# Editing a minibinder against the DUF1883 domain-containing protein of Enterobacter bugandensis

Target sequence: MDNVVAEKLFLKENDGVRVNSNDRCAIFLLNDFELNSFISALKRGMLTPVYQSTPVEVFSPSSEIWNVVICFQGAARKIRFNMERIESLD

Starting binder sequence: MLRIEIPQPRTLEEAREIVREAIRLAGGASRYLAIVRRLDPDGNILSTLGFGLNVDDPEDKEAFARAILEFLRRFPLRPGMRAILELTPQ

Here is the predicted structure of the unmutated complex.
């Protein structure tokens, strides 16, 4: 899956990530079990992400290690992005 | 796949050197997904740069050097932090 990037990182509850890219993207926070199901669904054409113009942000519902999965609309070889962690003030 | 630690470049020429050395060490492929991760002292990801890189295109190599420089200026390496560059063949 050339247009999907996954990063494993710890996020506290209400912390998040922000992605900026030259392309539209969708971001998902998935545990390891969900990741396997998600990748399978994408490969089988059973799931089509809703791509958004960046910046795109997602926030963690609980303090744990997440797979941050970034799906890009465009071709993988033209992907240019950055991701940063967003810390909650509270 | 190549995985190396890189320093904070102070100039564009230093960033170009990083790119040249990374490509030399990776060897063999014409296209890579390039990922730069900024890590805290415990190894947690703080920010990530991603770049689809064609090593046969001088404009891509230059754009990647500029992207590394800009990324690490915006997200600097404070004491204890590391930047890890990965090149994964496409």
């Amino acid at each position: 899956m050339d247009n999907v990037v996954a990063e494993k990182l710890f996020l506290k509850e209400n912390d998040g990530v922000r992605v900026n890219s030259n392309d539209r993207c969708a971001i998902f926070l998935l545990n390891d079990f969900e990741l396997n199901s998600f990748i399978s669904a994408l490969k089988r054409g059973m799931l089509t992400p809703v791509y958004q113009s960046t910046p795109v942000e997602v926030f963690s519902p609980s303090s744990e290690i997440w797979n941050v999965v970034i799906c890009f609309q465009g071709a993988a070889r033209k992907i240019r992005f950055n991701m940063e962690r967003i810390e909650s003030l509270d | 796949m190549l995985r190396i630690e890189i320093p904070q470049p102070r100039t564009l020429e230093e960033a170009r050197e990083i790119v040249r050395e990374a490509i030399r060490l990776a060897g063999g492929a014409s296209r890579y997904l390039a990922i730069v991760r900024r890590l805290d002292p415990d190894g947690n990801i703080l920010s990530t740069l991603g770049f689809g890189l064609n090593v046969d295109d001088p404009e891509d190599k230059e754009a990647f050097a500029r992207a590394i420089l800009e990324f690490l200026r915006r997200f600097p390496l404070r004491p204890g932090m590391r930047a890890i560059l990965e090149l994964t063949p496409q």

Every structure and binding outcome here was predicted by computation, and none was measured.

## The binder's third strand and second helix

We began with G50V, judged against the reference, meaning the best design so far. The binder's G50, in its third strand, made a backbone hydrogen bond with target F81. Swapping in valine was predicted to leave a much weaker binder. The model could not place this variant reliably, perhaps because a branched side chain had no room between the paired strands.

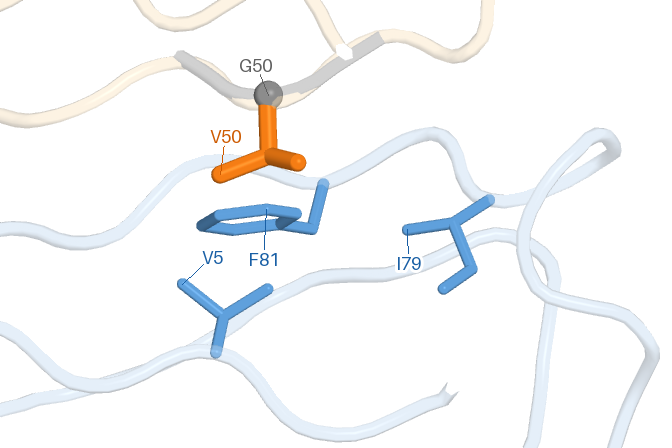
G50V laid onto the earlier design's pose near target V5, I79 and F81, with the old side chain gray, the new one orange and target residues blue. These views use one predicted model apiece and draw its polar contacts as dashes; a bond that most other predictions lack is treated as absent in the text.

Two positions along came G52L, where glycine paired its backbone with target I79. Predicted binding after this edit was much weaker. Leucine kept the hydrogen bond and leaned on I79, while binder D60 gained contact with target K78. Those additions did not explain the loss, though the backbone here may need glycine's freedom.

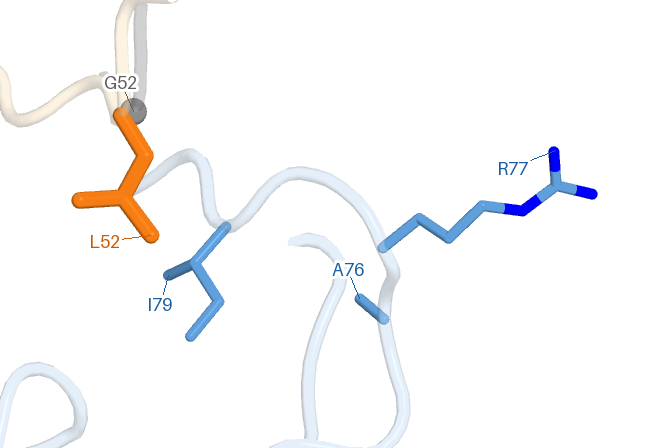
G52L with target A76, R77 and I79.

R74E took us to the second helix, where arginine formed a salt bridge with target E84 but also sat near the like charge of target R18. Computed binding was essentially preserved. Glutamate made no lasting target contact, so the lost attraction and repulsion may have cancelled.

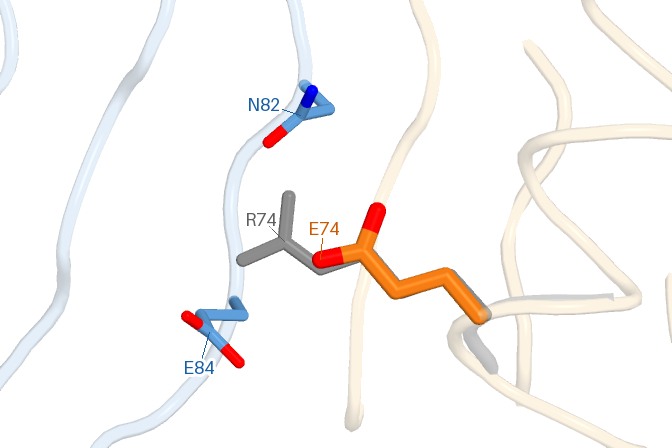
R74E with target N82 and E84.

R74Y replaced that same arginine, between target E84 and R18, with an aromatic ring. This binder was predicted to be comparable to the reference. Tyrosine also found no stable partner, suggesting that position 74 contributed little overall, and arginine stayed.

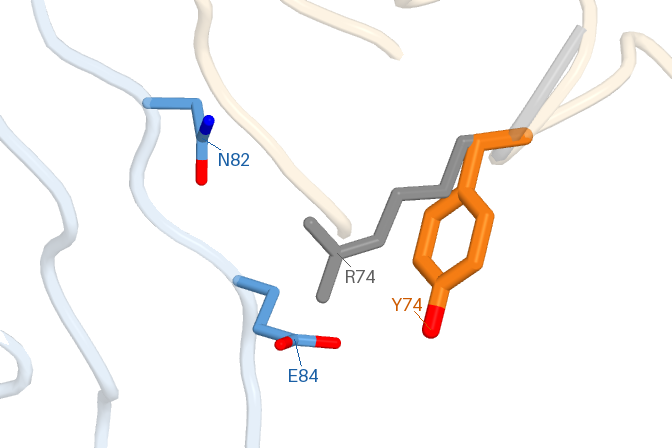
R74Y with target N82 and E84.

Back on the third strand, L49V shortened a leucine that only grazed target F81 and N82. The swap was expected to leave a far weaker binder. Valine rested against N82 and binder D60 reached target K78, but binder I35 lost F81 and binder F71 lost N82. Leucine may have been supporting the side chains around it.

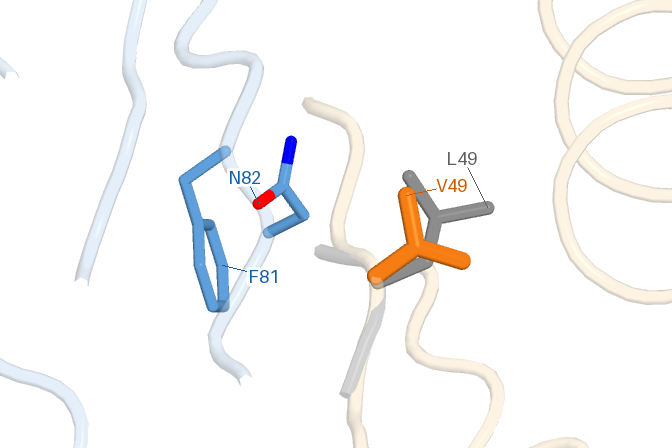
L49V with target F81 and N82.

Next door was T48P. Threonine hydrogen-bonded to target E7, lay against F81 and M83, and paired its backbone with M83. Modelled binding after the edit was much weaker, with no dependable bound arrangement. Proline lacks a backbone amide hydrogen and distorts strands, so it probably broke the pairing.

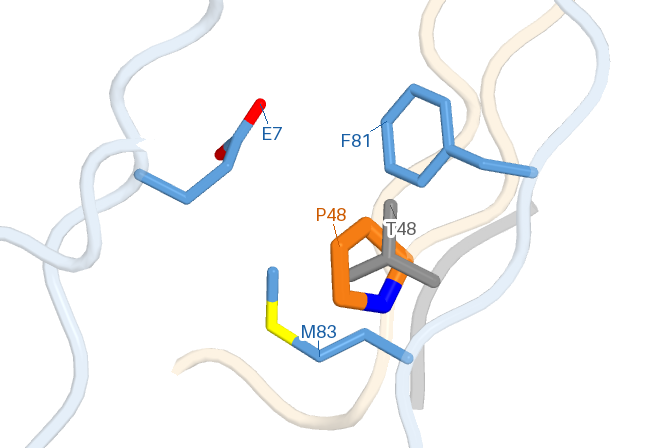
T48P with target E7, F81 and M83.

## The third strand and the binder's C-terminus

T48I+G50R+P89A changed the two residues paired with target M83 and F81, plus a fourth-strand proline with no regular target contact. Predicted binding was severely impaired, and the complex could not be modelled with confidence. Arginine at position 50 was a plausible cause, given the valine result, but this variant could not separate the edits.

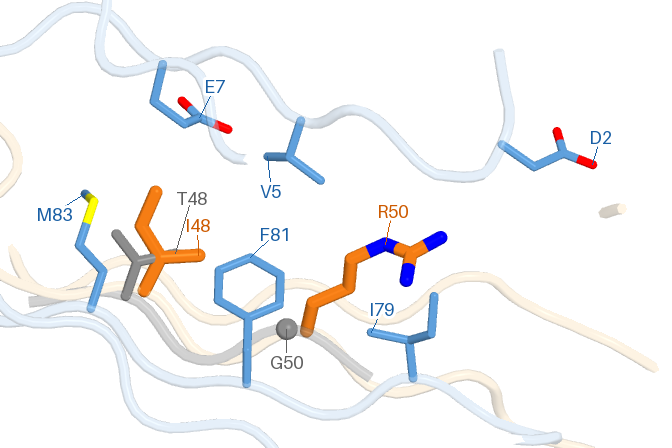
T48I and G50R with target D2, V5, E7, I79, F81 and M83.

Q90L altered the binder's last residue, a glutamine that brushed target D2 and A76. This binder was predicted to be stronger than the reference and took its place. Leucine settled against target A76 and R77, binder R31 gained contact with R77, and binder I45 made a hydrogen bond with target R85 involving the backbone. A nonpolar side chain likely suited the alanine and the hydrocarbon stretch of the arginine.

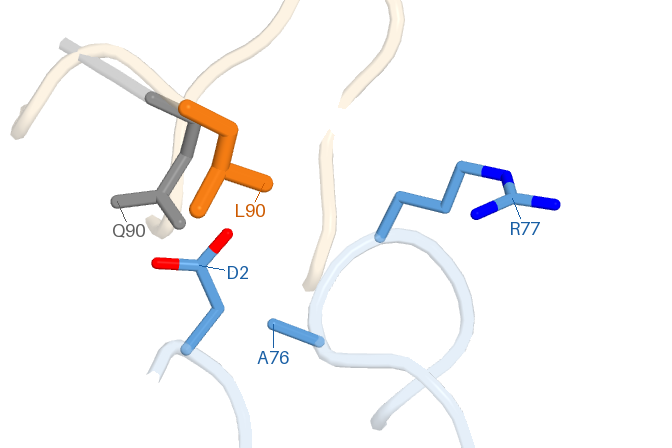
Q90L with target D2, A76 and R77.

Then came R37L+A63Q+L90F. In the second strand, R37 lay against target E7 in a salt bridge. In the second helix, A63 skimmed target R80, while L90 covered target A76 and R77. Together the swaps were predicted to leave a much weaker binder. L37 hardly reached E7, Q63 still only skimmed R80, F90 added target D2, and the bond from binder I45 to target R85 disappeared. Losing the salt bridge may have mattered, although no edit was isolated.

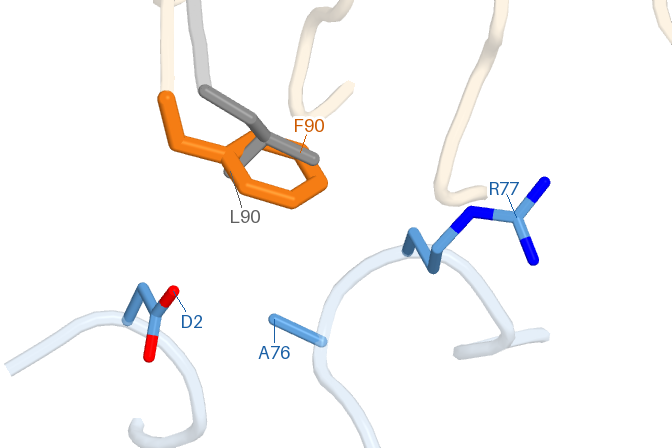
L90F with target D2, A76 and R77.

G52S put a small polar side chain on the glycine paired with target I79. Computed binding afterwards was weaker. Serine kept that pairing, hydrogen-bonded to the backbone of target A76 and touched R77. Elsewhere, binder R31 and R37 lost their packing against target R77 and E7, and binder I45 lost its bond to target R85. As with leucine, adding a side chain here may have shifted the fit.

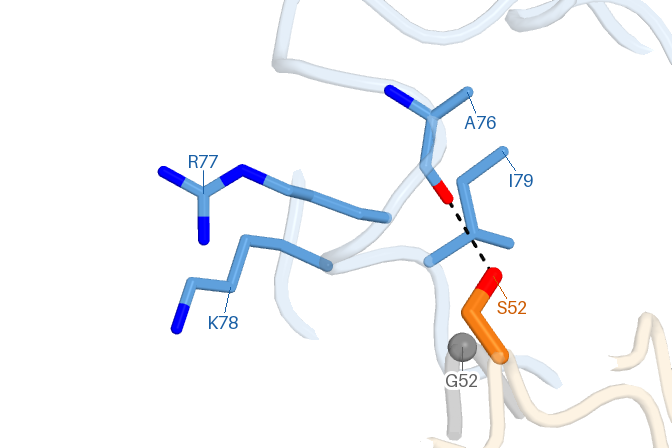
G52S with target A76, R77, K78 and I79.

## Around the target's E7, F81 and M83

T48V exchanged a hydroxyl for a methyl on the threonine that bonded to target E7 and sat against F81 and M83. Predicted binding was improved, and this became the reference. Valine gave up the E7 hydrogen bond but kept both nonpolar contacts and the backbone bond to M83. It presumably matched those greasy neighbors better while retaining the branched shape that, unlike proline, suits a strand.

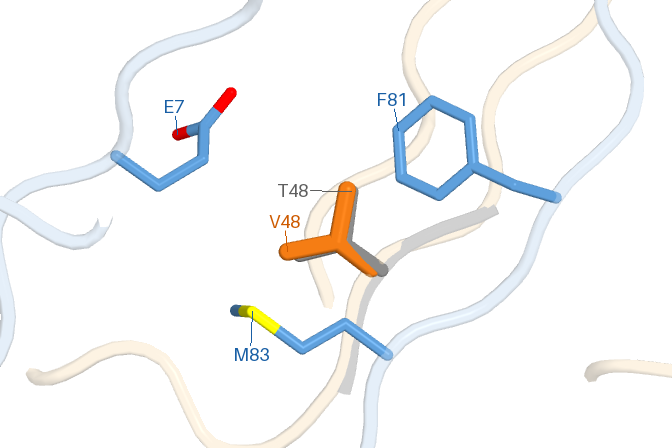
T48V with target E7, F81 and M83.

G50A+D60I+L90V changed the glycine paired with target F81, the second-helix aspartate salt-bridged to target R80, and the leucine on target A76 and R77. This binder was computed to be far weaker than the reference, and no trustworthy placement emerged. Crowding at position 50, a lost charge pair or shorter reach at position 90 could each have contributed.

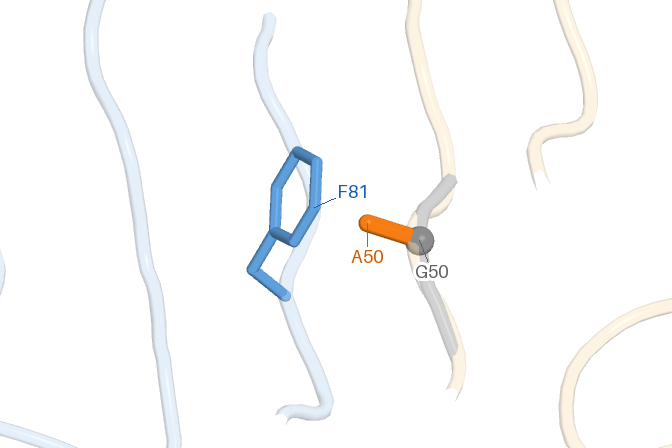
G50A laid onto the earlier design's pose, with target F81.

R37Y addressed the salt bridge to target E7 on its own. Swapping in tyrosine was expected to leave a weaker binder. It still lay against E7 and hydrogen-bonded to it, but binder I35 lost target F81. A neutral hydrogen bond was probably an incomplete substitute for the charge pair.

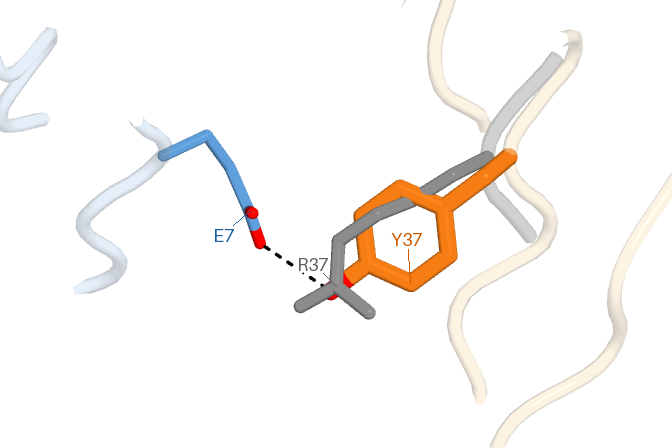
R37Y with target E7.

G50I returned to the glycine whose backbone bonded with target F81. Modelled binding after this edit was much weaker. Isoleucine kept the bond and touched target V5 and F81, but binder I35 and V48 both lost F81, and binder L90 lost target A76. Binder R74 also came near the like charge of target R18. The added bulk seemed to displace existing contacts.

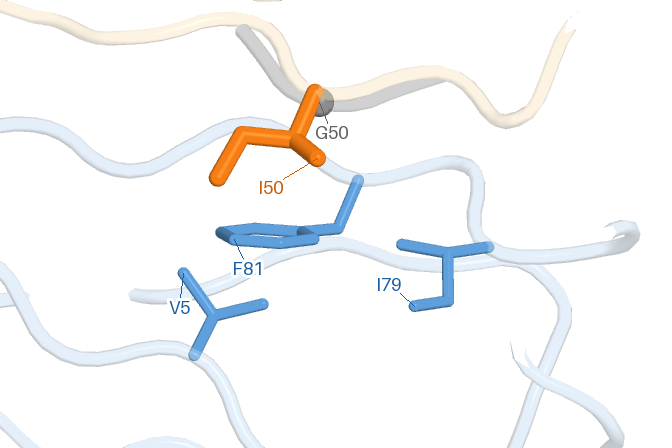
G50I with target V5, I79 and F81.

## The target's E84 and the neighboring strand pairing

I4R+N54D+F75K introduced three charges. Binder I4 and N54, in the first and third strands, had no consistent target contact, while the loop residue F75 rested on target E84. Predicted binding was improved, and all three edits were carried forward. R4 and D54 remained unengaged, and K75 only just reached E84. Lysine may have suited that acidic neighbor better than phenylalanine, but the contacts offered no clear explanation and no single edit could be credited.

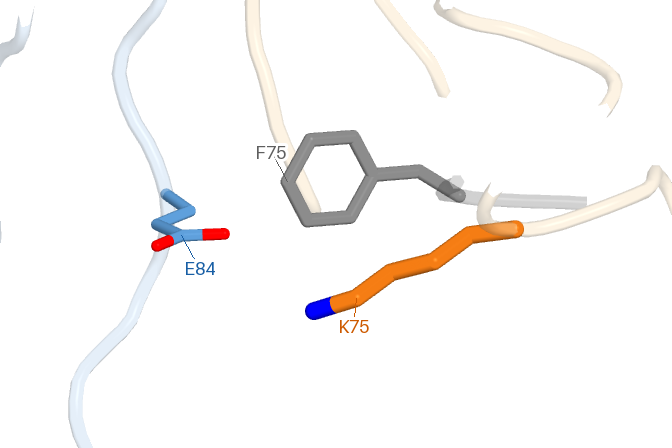
F75K with target E84.

G50V was tried again on this reference, where glycine still paired with target F81. The binder was predicted to be far weaker. This time valine was seen touching F81 with the backbone bond intact, but binder I35 and V48 lost F81. The hydrogen bonding to target R85 also moved from binder I45 to L46. As with isoleucine, the side chain apparently got in its neighbors' way.

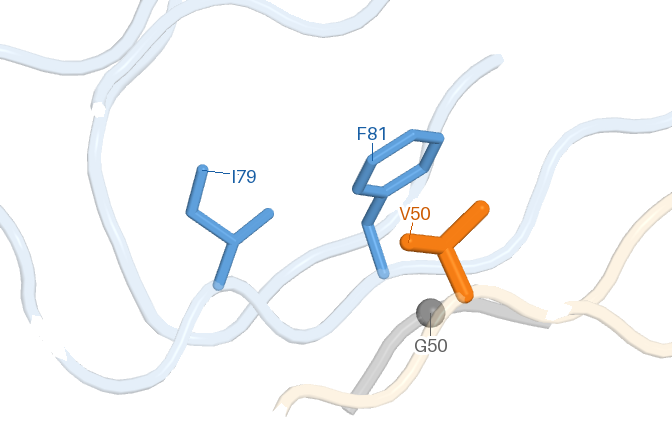
G50V with target I79 and F81.

S47L enlarged a third-strand serine that sat against target E84. Swapping in leucine was predicted to leave a much weaker binder, and serine stayed. Leucine touched the same residue, so the contacts did not account for the drop. A bulky nonpolar group may have been a poor neighbor for the carboxylate.

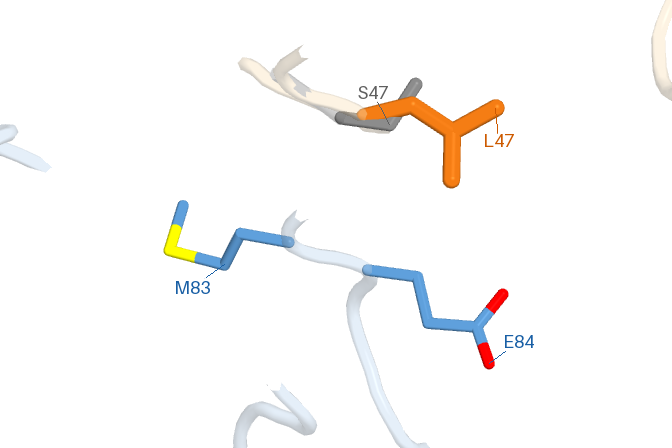
S47L with target M83 and E84.

## The whole interface

The best design carried I4R+T48V+N54D+F75K+Q90L. It was predicted to bind much better than the start, with a confidently modelled interface.

Final binder sequence: MLRREIPQPRTLEEAREIVREAIRLAGGASRYLAIVRRLDPDGNILSVLGFGLDVDDPEDKEAFARAILEFLRRKPLRPGMRAILELTPL

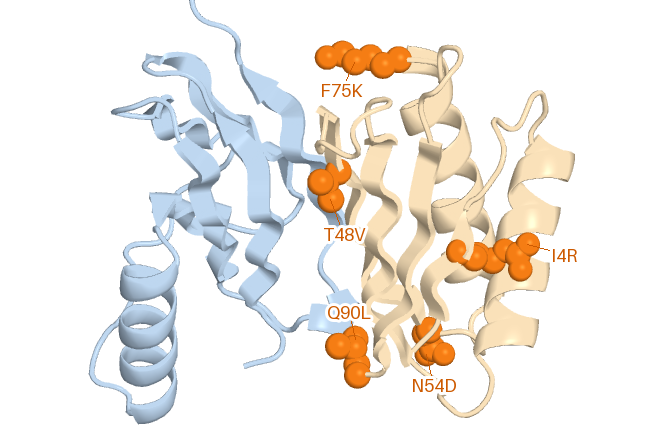
The whole final complex, with the target pale blue, the binder pale orange and side chains that differ from the start as orange spheres.

The predictions favored a binder strand running alongside the target, with binder positions 48, 50 and 52 making backbone hydrogen bonds to target M83, F81 and I79. They favored glycine at 50 and 52, and valine at 48, which shared target F81 with binder I35. Binder leucine was preferred over valine at 49, and over glutamine at 90, against target A76 and R77.

Around that core, the favored design kept salt bridges from binder R37 to target E7 and from binder D60 to target R80, although D60 was never tested alone. Beside target E84, binder serine at 47 was preferred to leucine, position 74 tolerated different chemistries, and lysine at 75 had support only as part of a combination.

Above all, the predictions argued against side chains on the two strand glycines, proline at 48, bulk at 47 and removing the charge at 37. For this target they favored a close, undisturbed strand pairing over extra contacts that came at its neighbors' expense.